# Side-chain swaps in a nanobody designed against FliE

The site on FliE, a flagellar hook-basal body complex protein from Proteinivoraceae, posed a mixed chemical problem. Its helices presented nonpolar side chains among glutamates and lysines, while a neighbouring extended segment offered backbone hydrogen-bonding groups. A binder had to cover the greasy surface without stranding the polar groups around it.

Target sequence: MIERIGANLNLTQRQGTTTNNKGFGYYLQNALKEVNRLEKEADNLTKKLAAGENVDLHDVMIATEKANIALQLTVQVRNKAVEAYNEIMRMQV

Starting nanobody: QVQLVESGGGLVQAGGSLRLSCGASGTNVPFDVMGWYRQASGKQRELVASITSGGSTEYADSVKGRFTISRDNAKNTVYLQMNSLKPEDTAVYYCKAVLRLLGFDLEYWGQGTQVTVSS

In silico complex, binder last:
Amino acid sequence: MIERIGANLNLTQRQGTTTNNKGFGYYLQNALKEVNRLEKEADNLTKKLAAGENVDLHDVMIATEKANIALQLTVQVRNKAVEAYNEIMRMQV
Amino acid sequence: QVQLVESGGGLVQAGGSLRLSCGASGTNVPFDVMGWYRQASGKQRELVASITSGGSTEYADSVKGRFTISRDNAKNTVYLQMNSLKPEDTAVYYCKAVLRLLGFDLEYWGQGTQVTVSS
Repeated sequence: MIERIGANLNLTQRQGTTTNNKGFGYYLQNALKEVNRLEKEADNLTKKLAAGENVDLHDVMIATEKANIALQLTVQVRNKAVEAYNEIMRMQV
Repeated sequence: QVQLVESGGGLVQAGGSLRLSCGASGTNVPFDVMGWYRQASGKQRELVASITSGGSTEYADSVKGRFTISRDNAKNTVYLQMNSLKPEDTAVYYCKAVLRLLGFDLEYWGQGTQVTVSS
């Protein structure tokens, strides 16, 4: 699903404070925590819908899709960082 | 899989009006920002108007008072009402949508719709 994003998608990093020192592992852990939060939100909405509470199926679908997008974005960021690291190490003899 | 499709472009005489629409398919997630950009032949693409999911708008100075942007969050659709059109408004108009997630802007672009204003 996210793999098709690249056909008509540009990724632009918002202004951030991340450096190459000790921040990348911390960023990935925080990104995964956010993915888990989004997944829990979708699960909670699903449980409310199943219990007959005032939750629209559309809201459940939105929350689920957002969690999936966040996970795939996290994987792509990790992969791009690995690619950038390998390129830097190849250049710096 | 996310696709933005523009419609409503065409040929119109100066002083006329057009209404552009841009619908998103392939996602149910509402975008944080939607907007319109335009590119005249031989020129750089420029912002025309943008609108956030909360309804805050921004306009290029050249279109203020003539163009109105609006959106329908439930349909993930953005509209541009263009009144009092001038020949200098002639351009390809592109829809842009932004989803903000994990510190990134995921930017999506449509293929564009031609607007031609004859004098």

All structures and outcomes here came from computer models, and none was checked by experiment. Residues are numbered sequentially along each chain, not by an antibody scheme.

The starting nanobody reached the target's helices with CDR1 and CDR3, and CDR3 also ran alongside the extended segment. Each trial was made on the parent, the best design up to that point, and compared with it. Swaps always refer to the binder and were discarded unless noted.

## Trial 1: L102F and Y108F

In CDR3, L102 lay against the target's A31, E34, A70 and L73, with a backbone hydrogen bond to target Y27, while Y108 touched target L9. Making both phenylalanine sharply decreased predicted affinity. No reliable pose emerged. A rigid ring may have fitted the leucine's space poorly, although the lost tyrosine hydroxyl could also have mattered.

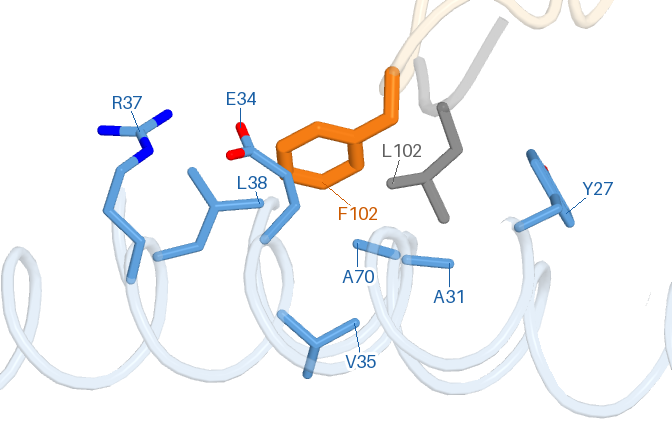
L102F laid onto the parent's pose near target Y27, A31, E34 and A70, with the old side chain gray, the new one orange and target residues blue. Only one of the repeated predictions is pictured each time, with dashes for its possible hydrogen bonds; some don't hold up in repeat predictions, and the text doesn't count them.

## Trial 2: V29A

V29 in CDR1 rested against the target's E65 and K66. Trimming it to alanine was predicted to destabilize the complex greatly, and the binder's position became uncertain. The valine's methyl groups probably covered the nonpolar stems of those charged residues or helped hold CDR1 in shape.

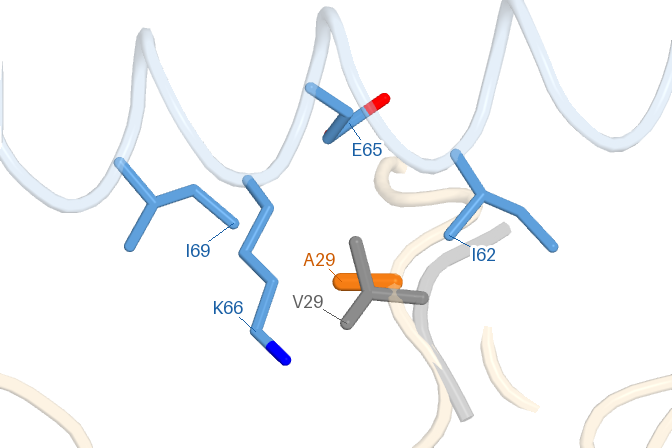
V29A with target I62, E65, K66 and I69.

## Trial 3: G103I

The backbone of G103 in CDR3 was hydrogen-bonded to that of target R14. With isoleucine here, predicted affinity decreased steeply and no dependable binding mode was found. Glycine permits close approach and unusual backbone angles, either of which a branched side chain could have prevented.

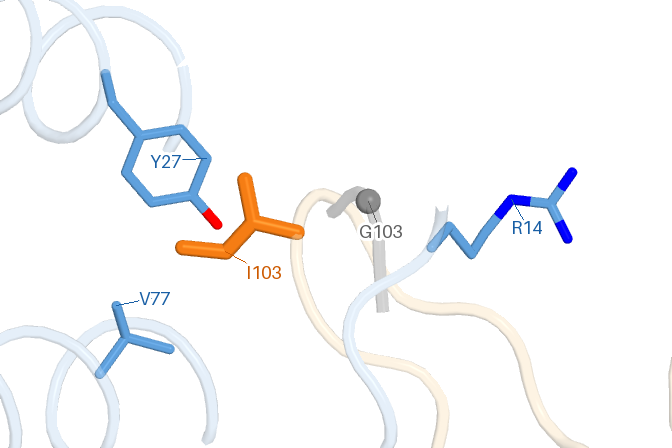
G103I laid onto the parent's pose, with target R14, Y27 and V77.

## Trial 4: L102E and L106F

L102 sat among the target's A31, E34, A70 and L73, and L106, further along CDR3, met target L9, L11 and L73. Glutamate and phenylalanine at these positions brought a large decrease in predicted affinity. The model could not place the variant with confidence. Burying a carboxylate near target E34 would be costly, but the added bulk at position 106 may have contributed.

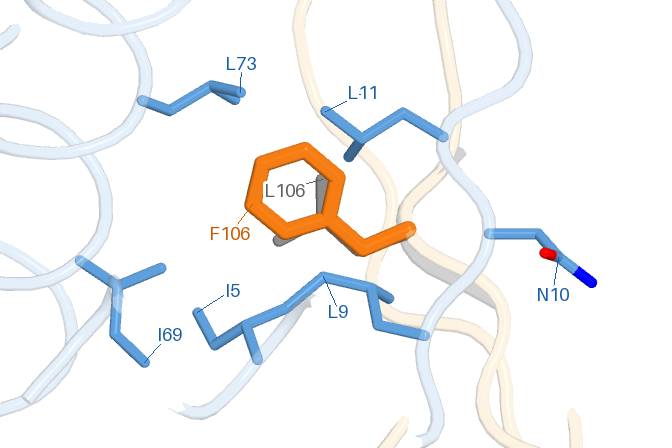
L106F laid onto the parent's pose, with target L9, L11, I69 and L73.

## Trial 5: G103W and D105Y

G103 paired with the backbone of target R14. D105 formed a salt bridge with that arginine and a backbone hydrogen bond with target T12. Aromatic residues at both positions were predicted to destabilize the complex severely, leaving no trustworthy pose. Crowding at the glycine and removal of the charge pair were both plausible causes.

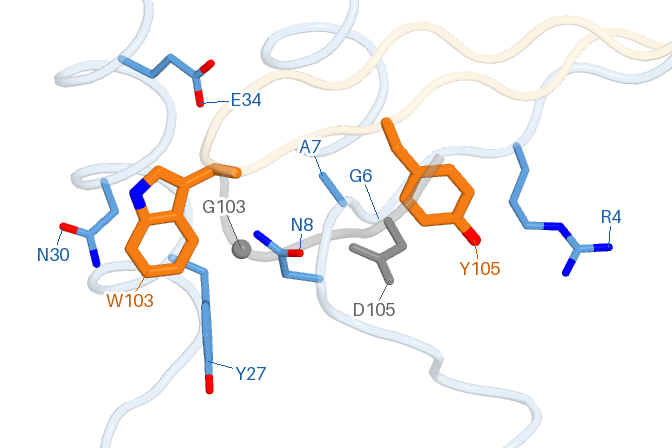
G103W and D105Y with target residues including Y27, N30 and E34.

## Trial 6: L106T and Y108F

L106 contacted the target's L9, L11 and L73, and Y108 also lay against target L9. The threonine and phenylalanine swaps decreased predicted affinity. The resulting pose was too uncertain to interpret. A small, polar threonine would be expected to cover the leucines less well, though its effect was not separated from that of Y108F.

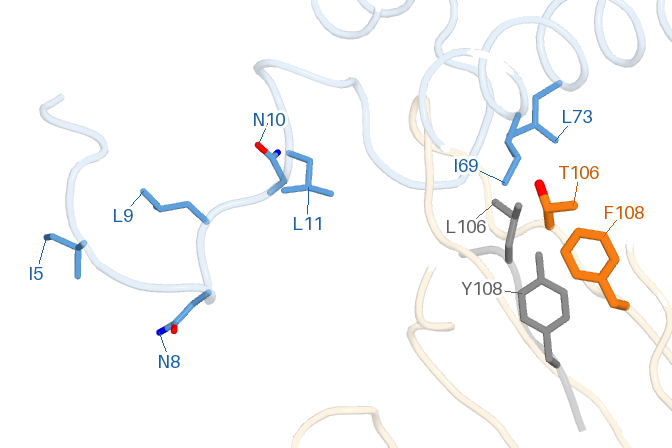
L106T and Y108F with target L9, N10, L11 and L73.

## Trial 7: G103E

G103, the backbone partner of target R14, was changed to glutamate, which could in principle attract the arginine. Predicted affinity decreased, though less than with isoleucine. The model settled on no clear arrangement, suggesting that any favorable charge interaction did not repay the loss of glycine's small size or flexibility.

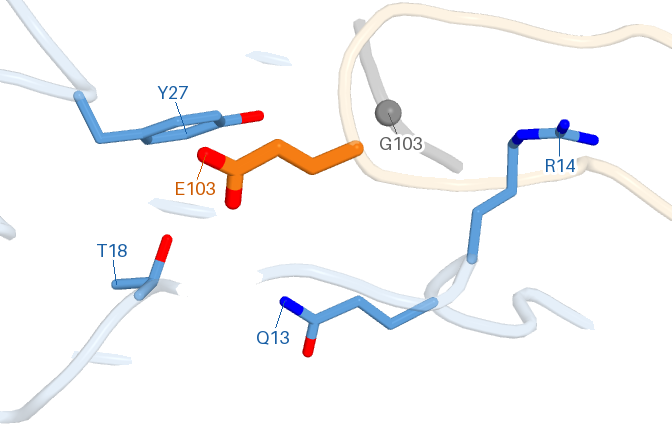
G103E laid onto the parent's pose, with target Q13, R14, T18 and Y27.

## Trial 8: G103L and Y108E

This trial put leucine in place of the glycine beside target R14, and glutamate in place of the tyrosine touching target L9. The pair was predicted to destabilize the complex strongly, and no credible pose remained. The result fitted the earlier glycine swaps, but placing a charge next to a leucine offered another explanation.

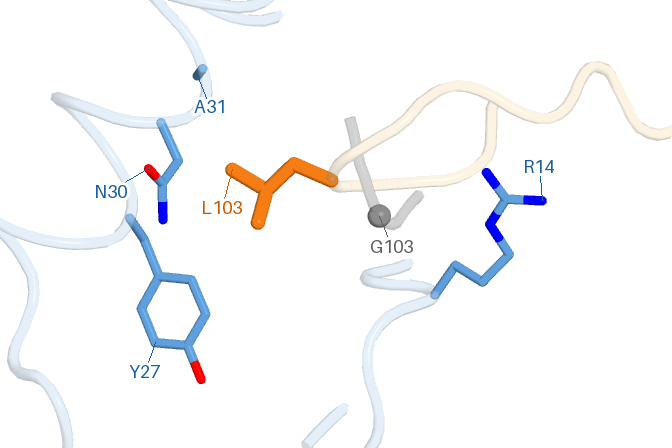
G103L with target R14, Y27, N30 and A31.

## Trial 9: L101E and F104L

In CDR3, L101 leaned on the target's K66, I69 and A70, while F104 contacted target Q13, L73 and V77. Swapping them for glutamate and leucine decreased predicted affinity. The new contacts could not be assigned reliably. Both swaps reduced the nonpolar surface offered to the helix, which may have outweighed any attraction between the glutamate and target K66.

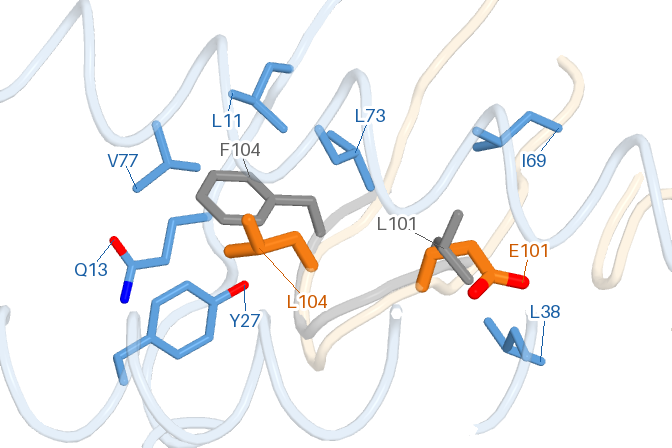
F104L and L101E with target residues including Y27, I69, L73 and V77.

## Trial 10: E107W

E107 in CDR3 lay against target N10, and their backbones were hydrogen-bonded. Tryptophan at this position increased predicted affinity, and the variant became the parent.

W107 kept the interactions with target N10 and also reached target L11. Elsewhere, the binder's L101 gained contact with target L73 and lost it with K66. The broad indole ring probably covered the target's strand better than glutamate had, while preserving the backbone pairing.

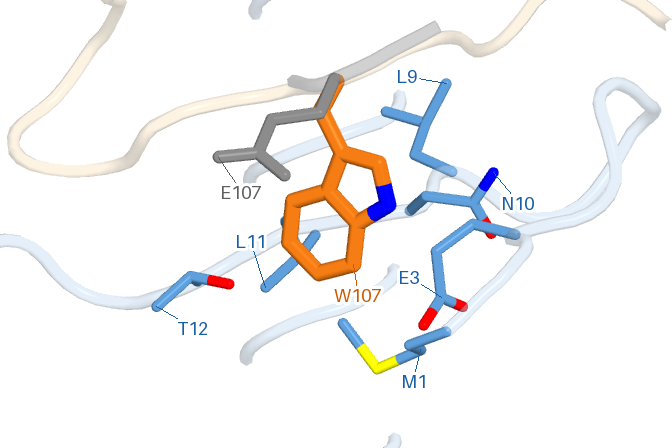
E107W with target L9, N10, L11 and T12.

## Trial 11: D105T and Y108Q

D105 supplied the salt bridge to target R14 and paired with the backbone of target T12, while Y108 now only grazed target L9. With threonine and glutamine in their places, predicted affinity decreased substantially and the binding mode was unresolved. Loss of the salt bridge seemed the likelier cause, given the tyrosine's marginal contact, but neither swap was tested alone.

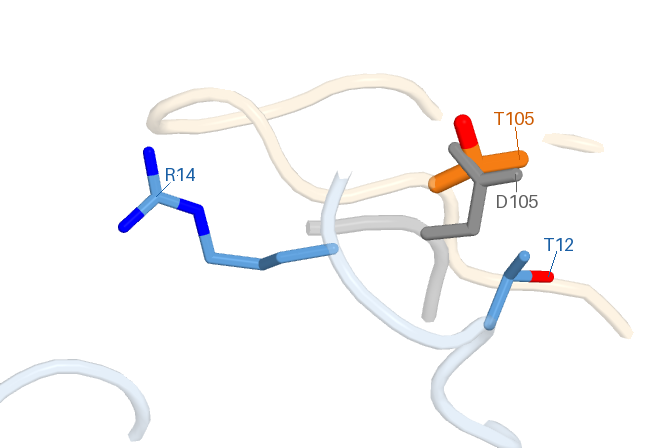
D105T with target T12 and R14.

## Trial 12: L101M and Y108W

L101 covered the target's I69, A70 and L73, and Y108 remained at the fringe of target L9. Methionine and tryptophan together were predicted to stabilize the complex, and both were carried forward.

M101 met the same target residues as the leucine, and W108 still only brushed target L9, so the contacts did not explain the gain. Flexible methionine may have fitted the helix more closely, but either swap could have been responsible.

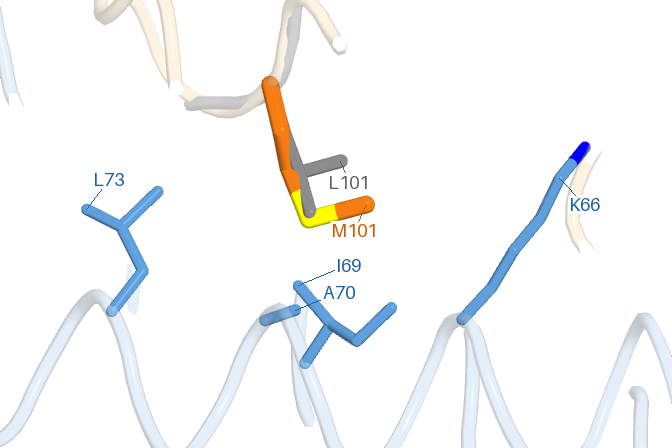
L101M with target K66, I69, A70 and L73.

## Trial 13: M101I and W107E

M101 lay across the target's I69, A70 and L73. In this parent, W107 contacted target N10 and L11 and made hydrogen bonds to N10 and T12. Introducing isoleucine and restoring glutamate caused a large decrease in predicted affinity.

I101 no longer reached target L73, E107 made no consistent contact, and the binder's F104 lost target V77. The hold on both helix and strand appeared to loosen, in keeping with the benefit of tryptophan in trial 10.

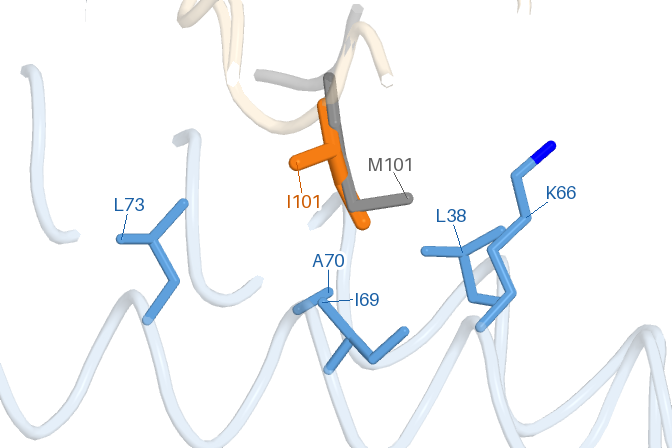
M101I with target K66, I69, A70 and L73.

## Trial 14: L102V and L106Y

L102 was still nestled among the target's A31, E34, A70 and L73, while L106 touched target L9 and L73. Valine and tyrosine were predicted to destabilize the complex markedly. No well-defined pose was obtained. Valine may have been too short to span the helices, or tyrosine too bulky for the leucine cluster.

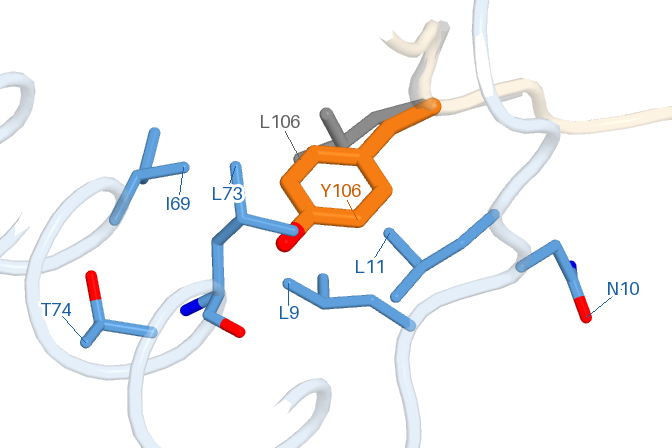
L106Y laid onto the parent's pose, with target L9, L11, I69 and L73.

## Trial 15: L99I and L106I

L99 in CDR3 contacted target I69, and L106 contacted target L9 and L73. When both became isoleucine, predicted affinity increased, making this variant the parent.

I99 kept only a faint contact with target I69, while I106 retained target L9 and exchanged L73 for L11. Isoleucine branches close to the backbone and favors extended conformations, so it may have steadied CDR3 along the target's strand. The individual contributions were unknown.

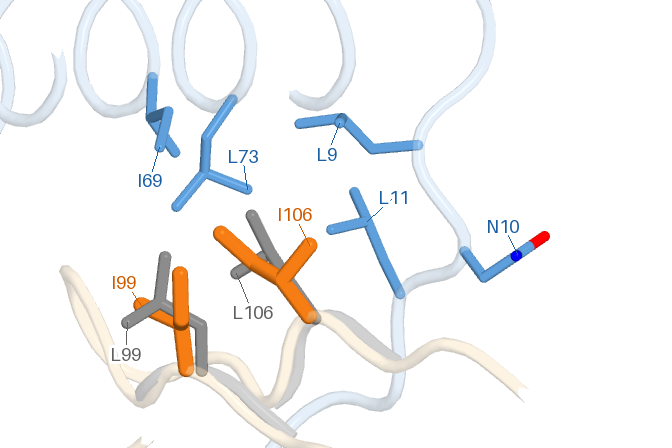
L106I and L99I with target L9, L11, I69 and L73.

## Trial 16: M101L and W107D

M101 covered target I69, A70 and L73, while W107 engaged target N10, L11 and T12. Leucine and aspartate at these positions decreased predicted affinity by a wide margin.

L101 touched the same residues as the methionine. D107 kept backbone hydrogen bonding to target N10 but lost the side-chain packing and the hydrogen bond to target T12. This pointed toward loss of the indole as the main cost, although the swaps were made together.

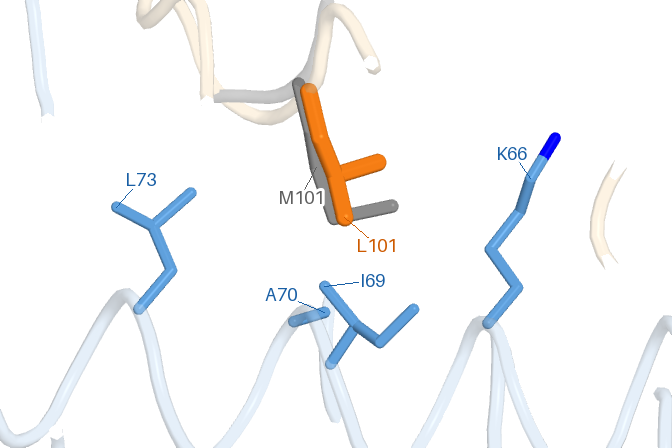
M101L with target K66, I69, A70 and L73.

## Trial 17: T27Y and M101F

The binder's T27 in CDR1 was hydrogen-bonded to target E65, and M101 lay on target I69, A70 and L73. A steep decrease in predicted affinity followed the swaps to tyrosine and phenylalanine. The model gave no convincing placement. Tyrosine may have held its hydroxyl too far out for the glutamate, or phenylalanine may have been too rigid for the helix surface.

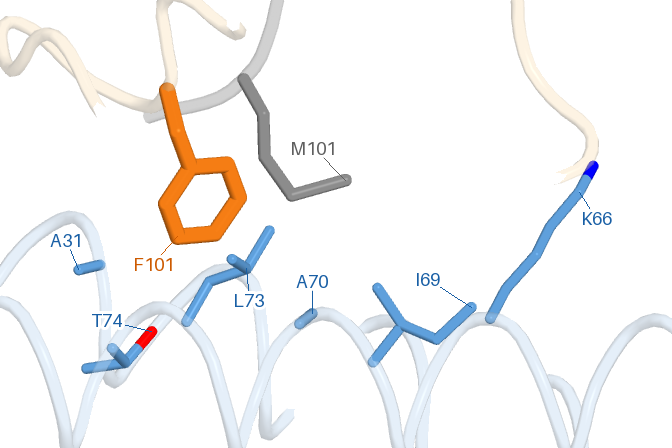
M101F with target I69, A70, L73 and T74.

## Trial 18: G103D

In this parent, the backbone of G103 was hydrogen-bonded to target T17 as well as R14. Aspartate here was predicted to destabilize the complex heavily.

The binder shifted, and D103 lost those bonds, making only glancing contact with target T19, N20 and N30. M101 moved from target I69 and L73 to E34, the backbone bond of L102 switched from target Y27 to E34, and V29 picked up target I69. Even a short side chain seemed enough to push CDR3 out of place.

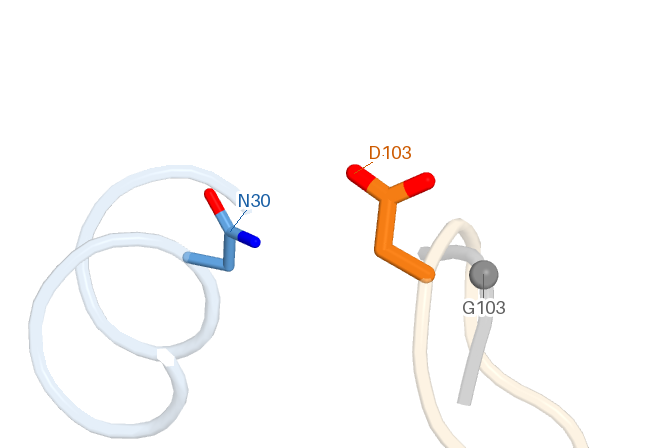
G103D beside target N30, with the old binder laid onto the new pose.

## Trial 19: G103R

Arginine replaced the glycine whose backbone bonded to target R14 and T17. Predicted affinity decreased sharply, with no reliable pose to inspect. Repulsion from target R14 was possible, but nonpolar and acidic swaps had also been unfavorable, so the need for glycine itself was the simpler inference.

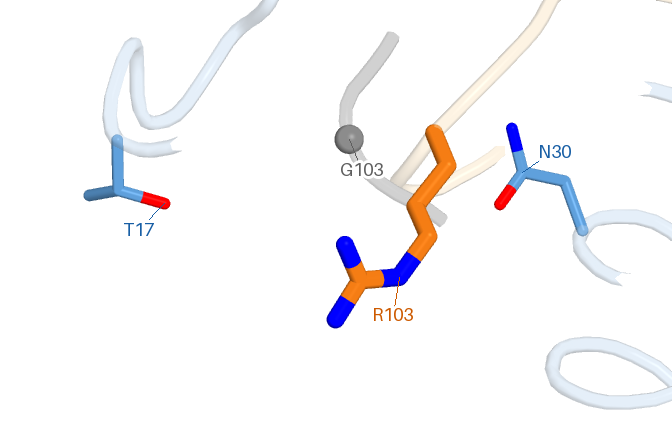
G103R with target T17 and N30.

## The resulting design

The best design came from trial 15 and carried L99I, L101M, L106I, E107W and Y108W, all in CDR3. Its modelled interface was confident, and its predicted affinity was far higher than that of the starting nanobody.

Final sequence: QVQLVESGGGLVQAGGSLRLSCGASGTNVPFDVMGWYRQASGKQRELVASITSGGSTEYADSVKGRFTISRDNAKNTVYLQMNSLKPEDTAVYYCKAVIRMLGFDIWWWGQGTQVTVSS

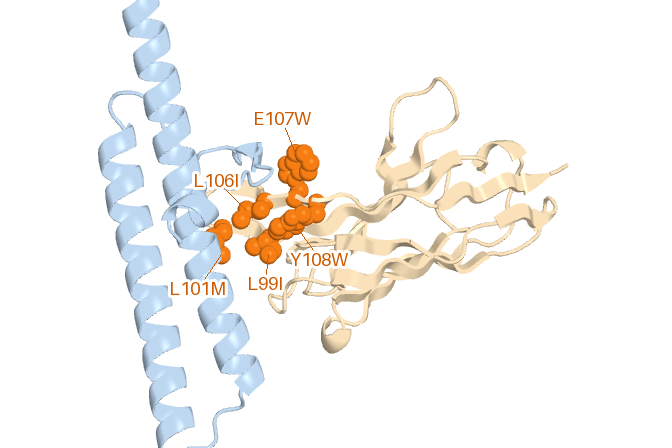
The whole final complex, with the target pale blue, the binder pale orange and side chains that differ from the start as orange spheres.

## What the predictions favored at this site

Against the target's helices, the predictions favored nonpolar side chains of particular shapes: methionine at binder position 101 over target I69, A70 and L73, leucine at 102 between target A31 and A70, and phenylalanine at 104 reaching target Y27, L73 and V77. Along the target's strand, they favored backbone pairing from positions 103, 105 and 107, with aspartate at 105 facing target R14 and isoleucine at 106 against target L9 and L11. In CDR1, threonine at 27, asparagine at 28 and valine at 29 gathered around target E65.

The clearest evidence, from single swaps, supported glycine at 103, valine over alanine at 29 and tryptophan over glutamate at 107. Other preferences rested on paired swaps or modelled contacts, and I99 and W108 had no clear role in the final interface.

The predictions argued for avoiding any side chain at 103, a smaller one at 29 and an acidic one at 107. More tentatively, they disfavored charges or aromatic rings at 101 and 102, aromatic or polar residues at 106, and removal of the negative charge at 105.